The starting design is an antibody Fv modelled against a phage tail assembly protein from Gammaproteobacteria, where it lies across several helices and a neighbouring loop.

Target sequence: MSDNIIKLEFPVEYQGITYTELQMRRPKVRDLLAIERKQKEAERKRQPVGDGELATETYANLCEVSPAVIEDMDAADFKKLDETYEGFLS

Starting design: VH: QVQLVQSGAEVKKPGASVKVSCKGSGYTFAYFYMHWVRQAPGQRLEWIGEISPLSGDTKYNQKFKGRVTLTVDISASTAYMELSSLRSEDTAVYYCARQSNSFIYGRRRLIWGQGTLVTVSS VL: DVVMTQSPLSLPVTPGEPASISCRSSQSVVDSDGYTYLNWYLQKPGQSPQLLIYGASYRASGVPDRFSGSGSGTDFTLKISRVEAEDVGVYYCMQGLEYPLTFGQGTKVEIK

Modelled complex:
């Protein structure tokens, strides 16, 4: 099994597509810098961005799905994305 | 296993500078923010600042602004904290601490080095 | 700066008995997504701090289940259900939401 495939215990349906798994690509330097830029912009504008929003956008980009797919995931499956992501950075 | 190994104890005179090193191993050094925290005898822990090794971006506690400089050498997997214009009040154990990257478990989870005693005395 | 206030500052305990440590922040440490940036660290004698609790209530990896955290907003509690000799040291709460990151004064737990 590839380390970058996350099987969803609770599939997500979005716009006629049922997602039973997601494939997360390894983050690149630009993906990590994009997180830093988003946090700095939020601080500059005094419009806070939480880790949930950052995670959703990051995982949507790495899995190449709409953020709505990530937002509709069961919390247990979302945890698998976070663990996969942190593993790539090790 | 993540390890942060700091440079040895230092004795300095008032007005001098000190540069403490912190070598990280067991992880990809560039991807994790490095924090610096100190603890003066009998006092609470005090955050000094943070640096992103990837971007070089820094934040400093205003208490230390103008006297502290945080840098990294990515090729050596080493972070540095330099504190200038030392005073006796700067006598403390100085810690480096690596931040986590997990969004669910919180990114402010710190793993600490062993500490470096800096003594400032006449 | 967010002020973190711990009580008690000294907590002598009898082995096998419970212990409870309070931490209060001068403002909320909850972010816009509802995550609570409140951590507890234990500094055992002669050691650097070690993470016990993050997100107010989640145990770090390897931390025994006799440690539990609770609270919300500005009022937080660390409990040790049955204190063991290895639990001695200084306990610190830390808020990680606002810069600068700030710590409580510490609570020294020792066996009496």
């Amino acid at each position: 099994m590839s380390d970058n495939i996350i099987k969803l215990e609770f599939p997500v349906e979005y716009q006629g597509i049922t997602y039973t798994e997601l494939q997360m690509r390894r983050p690149k330097v630009r993906d990590l810098l994009a997180i830093e830029r988003k946090q700095k912009e939020a601080e500059r504008k005094r419009q806070p961005v939480g880790d949930g929003e950052l995670a959703t956008e990051t995982y949507a980009n790495l899995c190449e799905v709409s953020p709505a797919v990530i937002e509709d995931m069961d919390a247990a499956d979302f945890k698998k994305l976070d663990e996969t992501y942190e593993g790539f950075l090790s | 296993q993540v390890q942060l190994v700091q440079s040895g104890a230092e004795v300095k005179k008032p007005g001098a500078s000190v540069k403490v090193s912190c070598k990280g191993s067991g992880y990809t050094f560039a991807y994790f923010y490095m924090h610096w925290v100190r603890q003066a005898p009998g006092q609470r822990l005090e955050w000094i600042g943070e640096i992103s090794p990837l971007s070089g971006d820094t934040k400093y506690n205003q208490k230390f602004k103008g006297r502290v400089t945080l840098t990294v050498d990515i090729s050596a997997s080493t972070a540095y904290m330099e504190l200038s214009s030392l005073r006796s009040e700067d006598t403390a154990v100085y810690y480096c601490a690596r931040q986590s990257n997990s969004f669910i478990y919180g990114r402010r989870r710190l793993i600490w080095g062993q500490g470096t005693l800096v003594t400032v005395s006449s | 700066d967010v002020v973190m206030t711990q009580s008690p500052l000294s907590l002598p305990v009898t082995p096998g008995e419970p212990a409870s440590i309070s931490c209060r922040s001068s403002q909320s440490v909850v972010d816009s997504d509802g995550y609570t940036y409140l951590n507890w660290y234990l500094q055992k004698p002669g050691q650097s701090p070690q993470l016990l609790i993050y997100g107010a209530s989640y145990r770090a990896s390897g931390v025994p289940d006799r440690f539990s955290g609770s609270g919300s907003g500005t009022d937080f509690t660390l409990k040790i259900s049955r204190v063991e000799a290895e639990d001695v040291g200084v306990y610190y709460c830390m808020q990680g939401l606002e810069y600068p990151l700030t710590f409580g004064q510490g609570t020294k737990v020792e066996i009496k």

Binder residues carry the prefix H: (heavy) or L: (light), and target residues have none. Numbering runs sequentially along each chain, without an antibody scheme. All structures and effects on binding described here are computed, not measured.

CDR-H3 occupies the centre, with H:Phe103 among Ile35, Asp51, Leu54, Ala55, Tyr59 and Tyr85, while H:Arg107 and H:Arg109 pair with Asp51 and Glu86. CDR-H2 follows the helix from Val29 to Glu43, CDR-H1 covers Leu32 and Leu89, and CDR-L1 meets the stretch from Gly50 to Glu53. Each mutant is made from and compared with the reference, the best design up to that point.

## Mutant 1: H:F32H

H:Phe32 in CDR-H1 rests against Leu89. With histidine in its place, predicted affinity is essentially unchanged, and the starting design remains the reference. The histidine hydrogen-bonds to the Leu89 backbone, which may offset the lost hydrophobic contact.

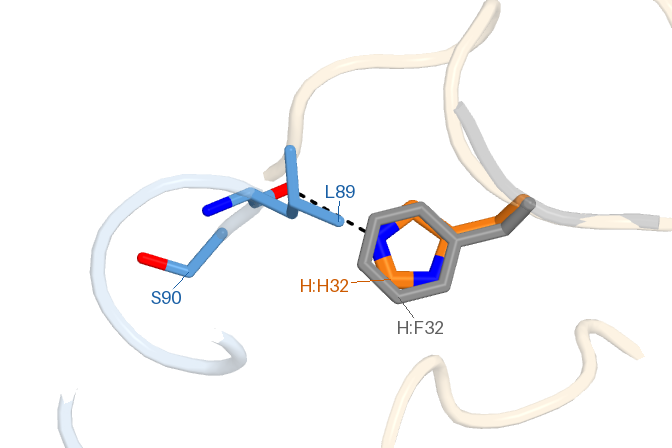
H:F32H beside Leu89 and Ser90, with the old side chain gray, the new one orange and target residues blue. The close-ups each come from a single predicted structure, whose polar contacts are dashed; the text counts only contacts that most of the models share.

## Mutant 2: H:Y105I

H:Tyr105 in CDR-H3 lies against Lys79. The isoleucine mutant is predicted to bind worse and is dropped. The new residue cannot be placed reliably, so the cause is uncertain, although a flat ring may cover the lysine's long side chain better.

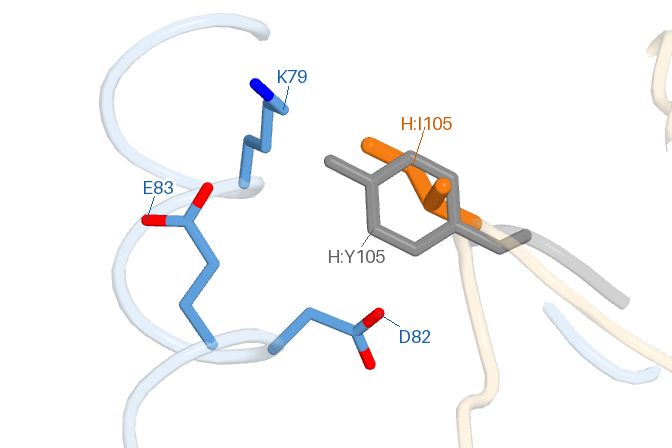
H:Y105I near Lys79, Asp82 and Glu83.

## Mutant 3: H:Y33F, L:D33S

H:Tyr33 in CDR-H1 contacts Glu36. L:Asp33 in CDR-L1 sits against Gly50 and Gly52 and hydrogen-bonds to the backbone from Asp51 to Glu53. The modelled interaction gets stronger, and this mutant becomes the reference.

Phenylalanine keeps the Glu36 contact, while serine only grazes Gly52 and Glu53. Removing a negative charge beside Asp51 and Glu53 may outweigh the lost bonds, but neither mutation is tested alone.

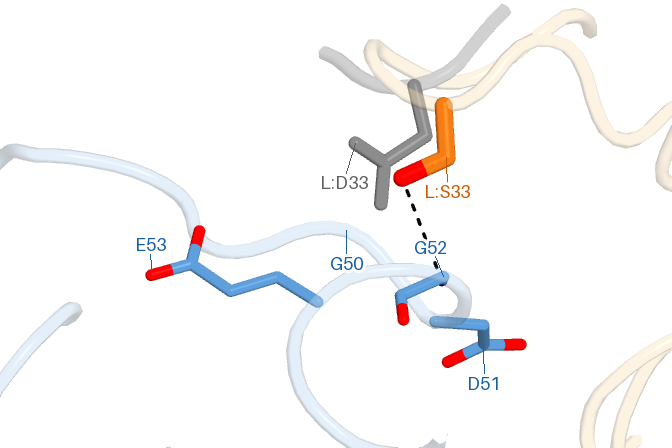
L:D33S beside Gly50, Asp51, Gly52 and Glu53.

## Mutant 4: H:Y31I, H:S55K, H:I104V

H:Tyr31 touches Leu32, H:Ser55 hydrogen-bonds to Glu36, and H:Ile104 lies against Phe78 and Asp82, bonding to the latter through its backbone. Predicted affinity falls sharply, and the reference stands.

H:Ile31 contacts Leu32 and Leu89, H:Lys55 meets Glu36 without a salt bridge, and H:Val104 touches Asp51 and Phe78. The lost hydrogen bonds to Glu36 and Asp82 are plausible causes.

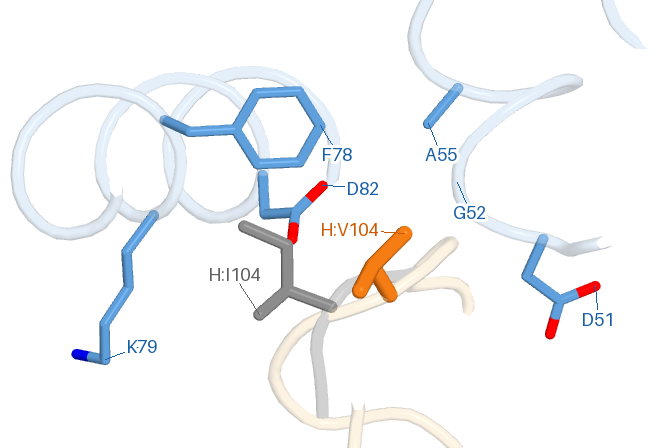
H:I104V among Asp51, Ala55, Phe78, Lys79 and Asp82.

## Mutant 5: H:R107H

H:Arg107 in CDR-H3 forms a salt bridge with Asp51. The calculation disfavors histidine here, so arginine stays. Shorter and mostly uncharged, histidine hardly reaches Asp51, which suggests that the salt bridge matters.

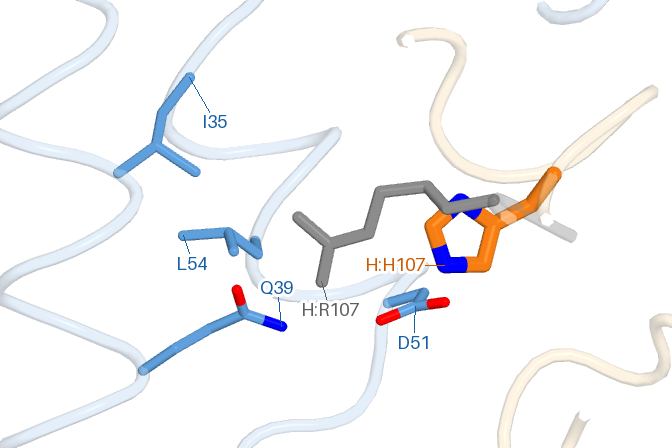
H:R107H with Ile35, Gln39, Asp51 and Leu54.

## Mutant 6: H:N101I

H:Asn101 in CDR-H3 sits against Leu89. The isoleucine mutant is expected to be a weaker binder and is set aside. Isoleucine also contacts Leu89, so the contacts do not explain the result.

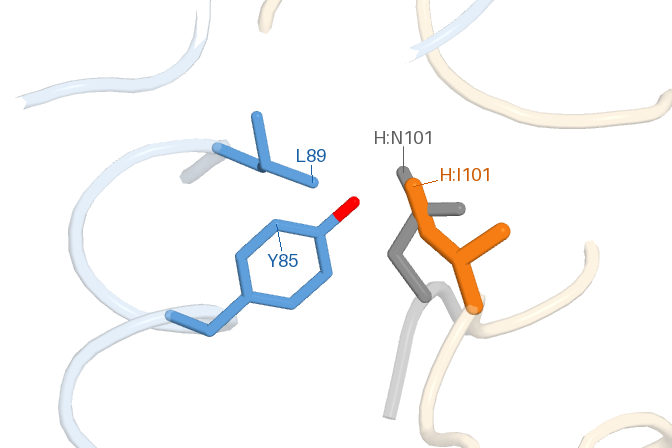
H:N101I beside Tyr85 and Leu89.

## Mutant 7: L:Y35T

L:Tyr35 in CDR-L1 leans on Gly52. Predicted affinity rises with threonine, and the mutation joins the reference.

Threonine itself makes little contact, but L:Asp31 now meets Gly50, L:Ser32 bonds to the Gly50 backbone, and the H:Arg107 backbone bonds to Asp51. H:Tyr105 leaves Lys79. Removing the bulky ring probably lets neighbouring residues settle against this glycine-rich stretch.

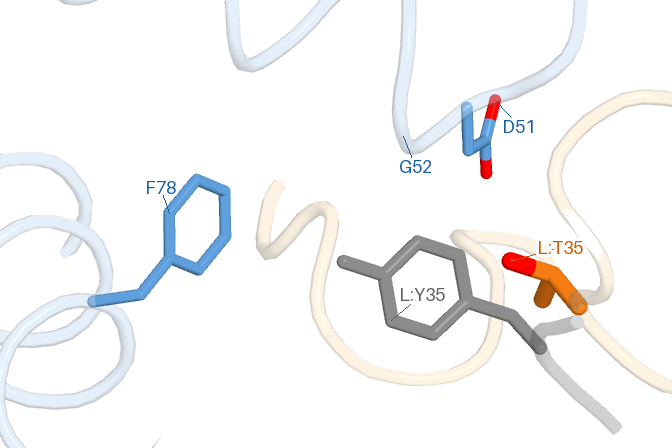
L:Y35T near Asp51, Gly52 and Phe78.

## Mutant 8: H:S52A, H:F103Y, L:S32Y

H:Ser52 hydrogen-bonds to Glu36, H:Phe103 fills the central pocket, and L:Ser32 bonds to the Gly50 backbone. The combination is predicted to bind far worse and is discarded.

Both serine bonds disappear, and L:Tyr32 touches Pro48 instead. H:Tyr103 shifts to Leu32, Ile35 and Glu36, while H:Ile104 loses Phe78 and Asp82. The largely hydrophobic pocket may accommodate a hydroxyl poorly, though the other mutations could contribute as much.

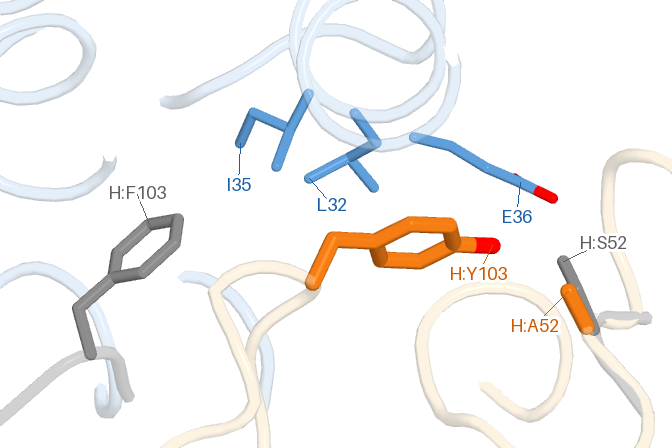
H:F103Y and H:S52A near Leu32, Ile35 and Glu36, with the old binder overlaid on the new pose.

## Mutant 9: H:D57I, H:F103Q, L:S33T

H:Asp57 pairs with Lys40 while lying near the like-charged Glu36. H:Phe103 occupies its pocket, and L:Ser33 now bonds to the Gly52 backbone. The modelled interaction becomes much weaker, and none of these mutations is kept.

H:Ile57 cannot form the salt bridge, H:Gln103 retains only Tyr85, and L:Thr33 moves against Glu53. The backbone bonds from H:103 to Asp82 and from H:Arg107 to Asp51 also go. An underfilled pocket and lost polar contacts probably combine.

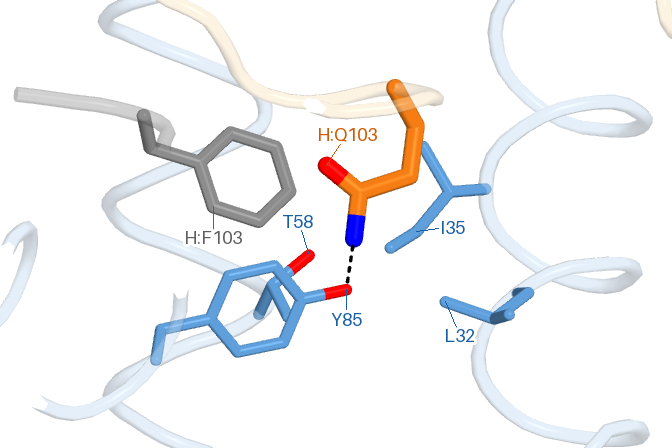
H:F103Q near Leu32, Ile35, Thr58 and Tyr85, with the old binder overlaid on the new pose.

## Mutant 10: H:Y31W, H:G106N, L:S33G

H:Tyr31 covers Leu32 and Leu89, H:Gly106 brushes Asp51, and L:Ser33 bonds to the Gly52 backbone. Predicted affinity falls, leaving the reference unchanged.

The new heavy-chain residues make much the same contacts as the old. L:Gly33, however, has no stable partner, and L:Asp31 and L:Ser32 lose contacts at Gly50 and Asp51. Glycine may loosen CDR-L1, although its effect is not isolated.

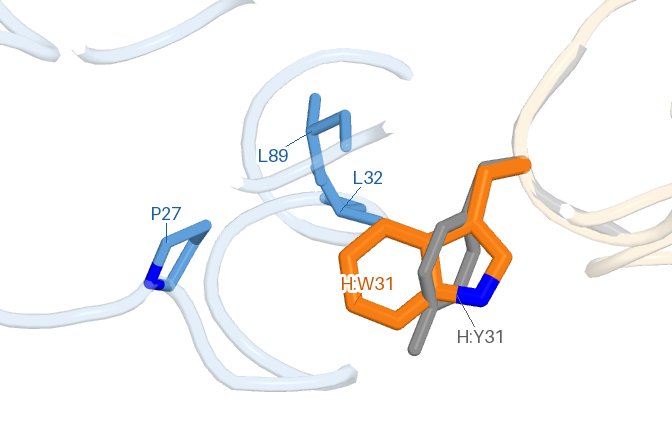
H:Y31W beside Pro27, Leu32 and Leu89.

## Mutant 11: H:F32P, H:L54Y, L:Y37F

H:Phe32 touches Leu89, H:Leu54 nestles among Val29, Leu32 and Leu33, and L:Tyr37 hydrogen-bonds to Asp51. This mutant is strongly disfavored by the calculation and is dropped.

Proline loses Leu89, H:Tyr54 keeps Val29 and Leu33 but misses Leu32, and L:Phe37 touches Asp51 with no hydroxyl to donate a bond. Any of these losses could contribute.

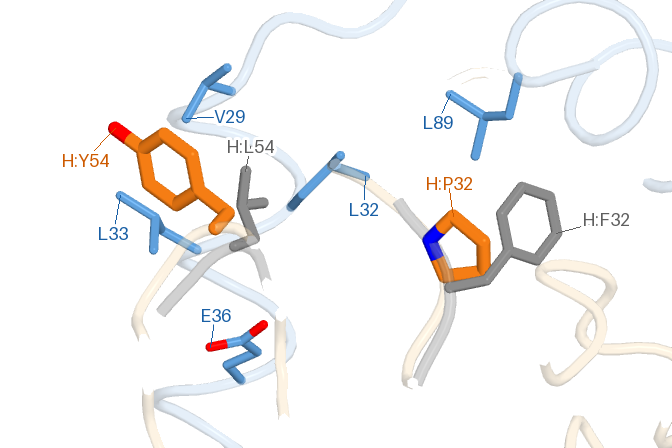
H:L54Y and H:F32P with Val29, Leu32, Leu33, Glu36 and Leu89.

## Mutant 12: H:S100T

H:Ser100 in CDR-H3 has no consistent contact with the target. The threonine mutant is predicted to bind better and becomes the reference.

Threonine hydrogen-bonds to Glu86, the H:Ile104 backbone regains its bond to Asp82, and H:Arg107 lies more closely against Asp51. The branched side chain may orient its hydroxyl and steady the loop.

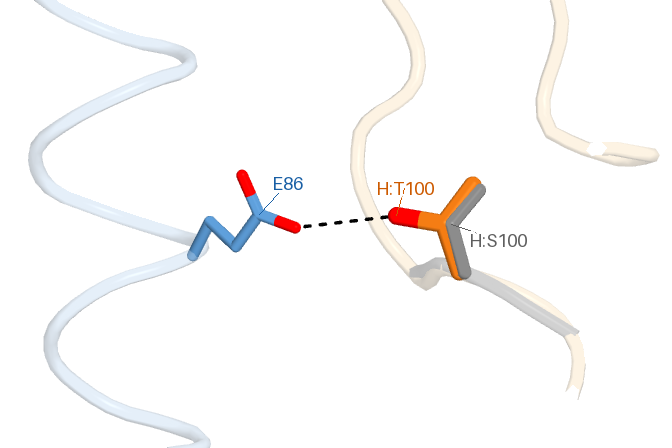
H:S100T beside Glu86.

## Mutant 13: H:L54Y, H:R107Q, L:D31K

H:Leu54 covers Val29, Leu32 and Leu33, and H:Arg107 now bonds to Gln39 as well as Asp51. L:Asp31 touches Gly50 and bonds to the Asp51 backbone, despite that residue's like charge. A far weaker binder is expected, and the reference is retained.

None of the new residues has a dependable modelled position, so contacts cannot explain the outcome. Loss of the arginine's charge is one candidate, consistent with mutant 5.

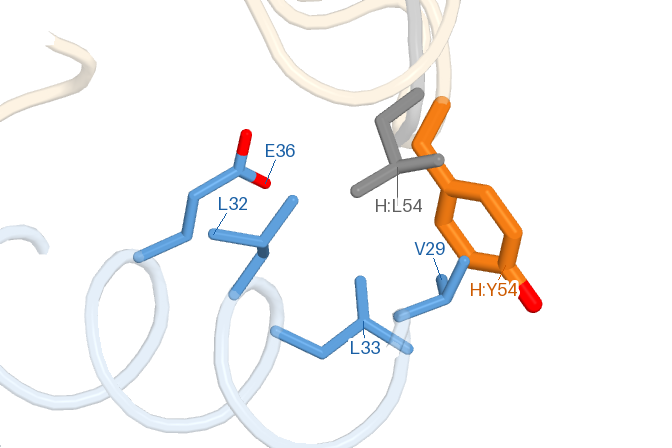
H:L54Y near Val29, Leu32, Leu33 and Glu36.

## Mutant 14: H:F33H, H:K59N, H:R107N

H:Phe33 rests against Glu36, while H:Lys59 and H:Arg107 form salt bridges with Glu43 and Asp51. Predicted affinity drops steeply, and the mutations are discarded.

Each replacement only skims the former partner, and H:Phe103 loses its Asp51 contact. Removing positive charges that face acidic residues likely accounts for much of the decline.

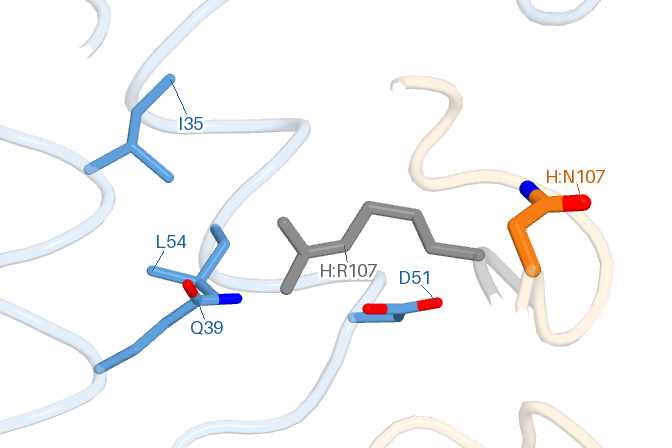
H:R107N with Ile35, Gln39, Asp51 and Leu54.

## Mutant 15: H:F32H, H:I104L, L:Y58H

H:Phe32 contacts Leu89, H:Ile104 lies against Lys79 and Asp82, and L:Tyr58 in CDR-L2 has no regular target partner. The calculation favors this mutant, and all three mutations enter the reference.

H:Leu104 reaches Phe78 while keeping Lys79, Asp82 and the backbone bond. H:His32 only grazes Leu89, and L:His58 remains disengaged. Leucine's shape may suit this helix better, and H:F32H alone was neutral earlier, but the contributions are not separated here.

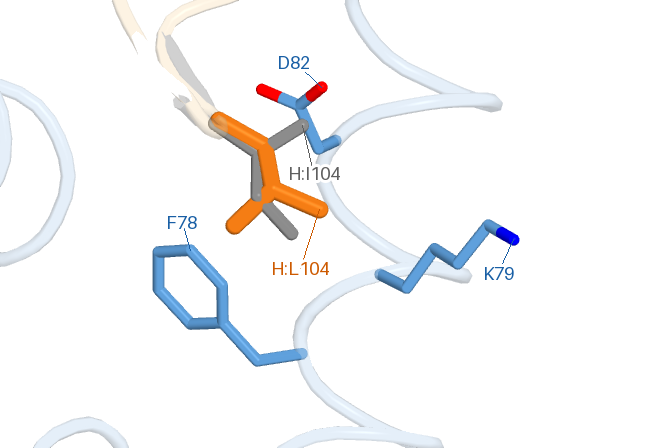
H:I104L against Phe78, Lys79 and Asp82.

## Mutant 16: H:T28V, H:Y31H, H:R107S

H:Thr28 hydrogen-bonds to the Ser90 backbone, H:Tyr31 covers Leu32 and Leu89, and H:Arg107 engages Gln39 and Asp51. The modelled interaction weakens, so the reference stays.

Valine loses the Ser90 bond, while histidine keeps both leucines and bonds to the Leu89 backbone. Serine still hydrogen-bonds to Asp51 but lacks the salt bridge and the link to Gln39. The new bonds apparently fail to make up for these losses.

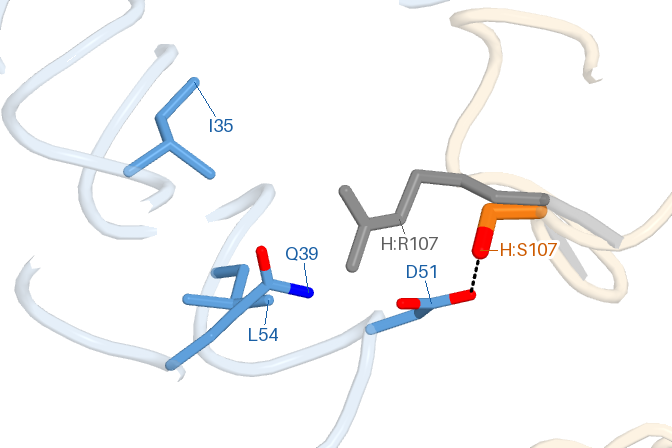
H:R107S with Ile35, Gln39, Asp51 and Leu54.

## Mutant 17: H:T100N, H:S102K, H:R107Y

Within CDR-H3, H:Thr100 bonds to Glu86, H:Ser102 bonds to Asp82 and touches Glu86, and H:Arg107 holds Gln39 and Asp51. The mutant is predicted to bind worse and is not adopted.

H:Lys102 forms a salt bridge with Asp82 and lies along Tyr85 and Glu86. However, H:Asn100 disengages, H:Tyr107 scarcely meets Asp51, and the H:Phe103 backbone loses Asp82. The new charge pair seems insufficient to replace that network.

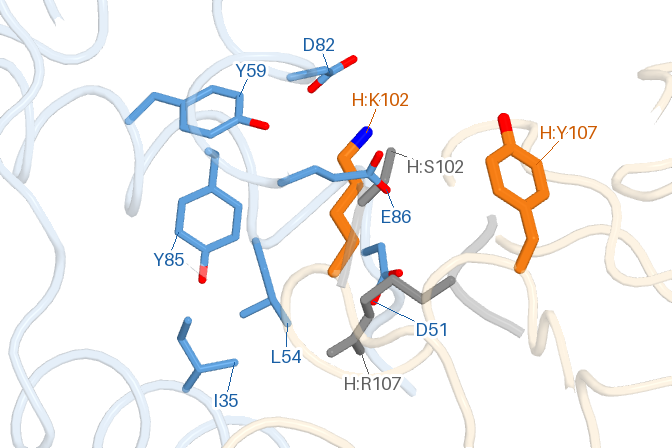
H:S102K and H:R107Y among Ile35, Asp51, Tyr59, Asp82, Tyr85 and Glu86.

## The final design

Mutant 15 is the best design overall. It carries H:F32H, H:Y33F, H:S100T, H:I104L, L:D33S, L:Y35T and L:Y58H. It is predicted to bind far better than the starting design, and its interface is modelled with confidence.

Final design: VH: QVQLVQSGAEVKKPGASVKVSCKGSGYTFAYHFMHWVRQAPGQRLEWIGEISPLSGDTKYNQKFKGRVTLTVDISASTAYMELSSLRSEDTAVYYCARQTNSFLYGRRRLIWGQGTLVTVSS VL: DVVMTQSPLSLPVTPGEPASISCRSSQSVVDSSGTTYLNWYLQKPGQSPQLLIYGASHRASGVPDRFSGSGSGTDFTLKISRVEAEDVGVYYCMQGLEYPLTFGQGTKVEIK

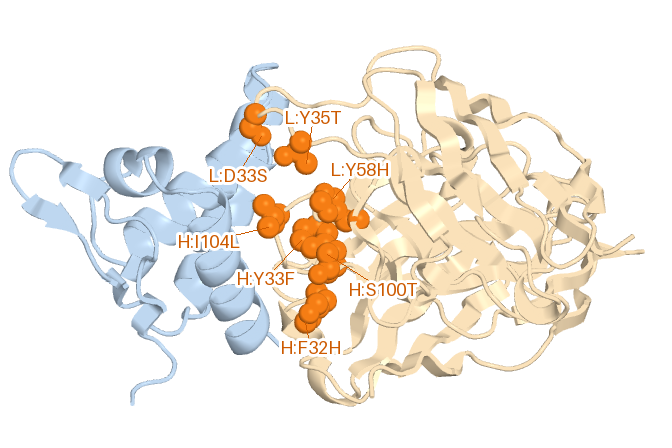
The final complex, with the target pale blue, the binder pale orange and side chains that differ from the start as orange spheres.

## What the predictions favor

The predictions favor a hydrophobic CDR-H3 tip surrounded by partners for the target's acidic residues. Phenylalanine at H:103 fills the pocket lined by Ile35, Leu54, Ala55, Tyr59 and Tyr85, leucine at H:104 covers Phe78, and both backbones bond to Asp82. Single mutations give the clearest support to a long, positive arginine at H:107 for Asp51, threonine at H:100 for Glu86, and threonine in place of tyrosine at L:35.

Other preferences are less certain because they rest on combined mutations. In CDR-H2, they are leucine at H:54 for the hydrophobic patch around Leu32, serines at H:52 and H:55 for Glu36, and complementary charges at H:57 and H:59 for Lys40 and Glu43. In CDR-L1, they are serines at L:32 and L:33 for the backbone of Gly50 and Gly52, and a tyrosine hydroxyl at L:37 for Asp51.

The calculation disfavors every tested mutant that replaces H:Arg107, puts a more polar residue at H:103 or puts tyrosine at H:54. It also disfavors isoleucine at H:101 and H:105, so added hydrophobicity alone is no remedy. The predicted gains come from refining shape and hydrogen bonding around an intact central pocket and the Asp51 salt bridge.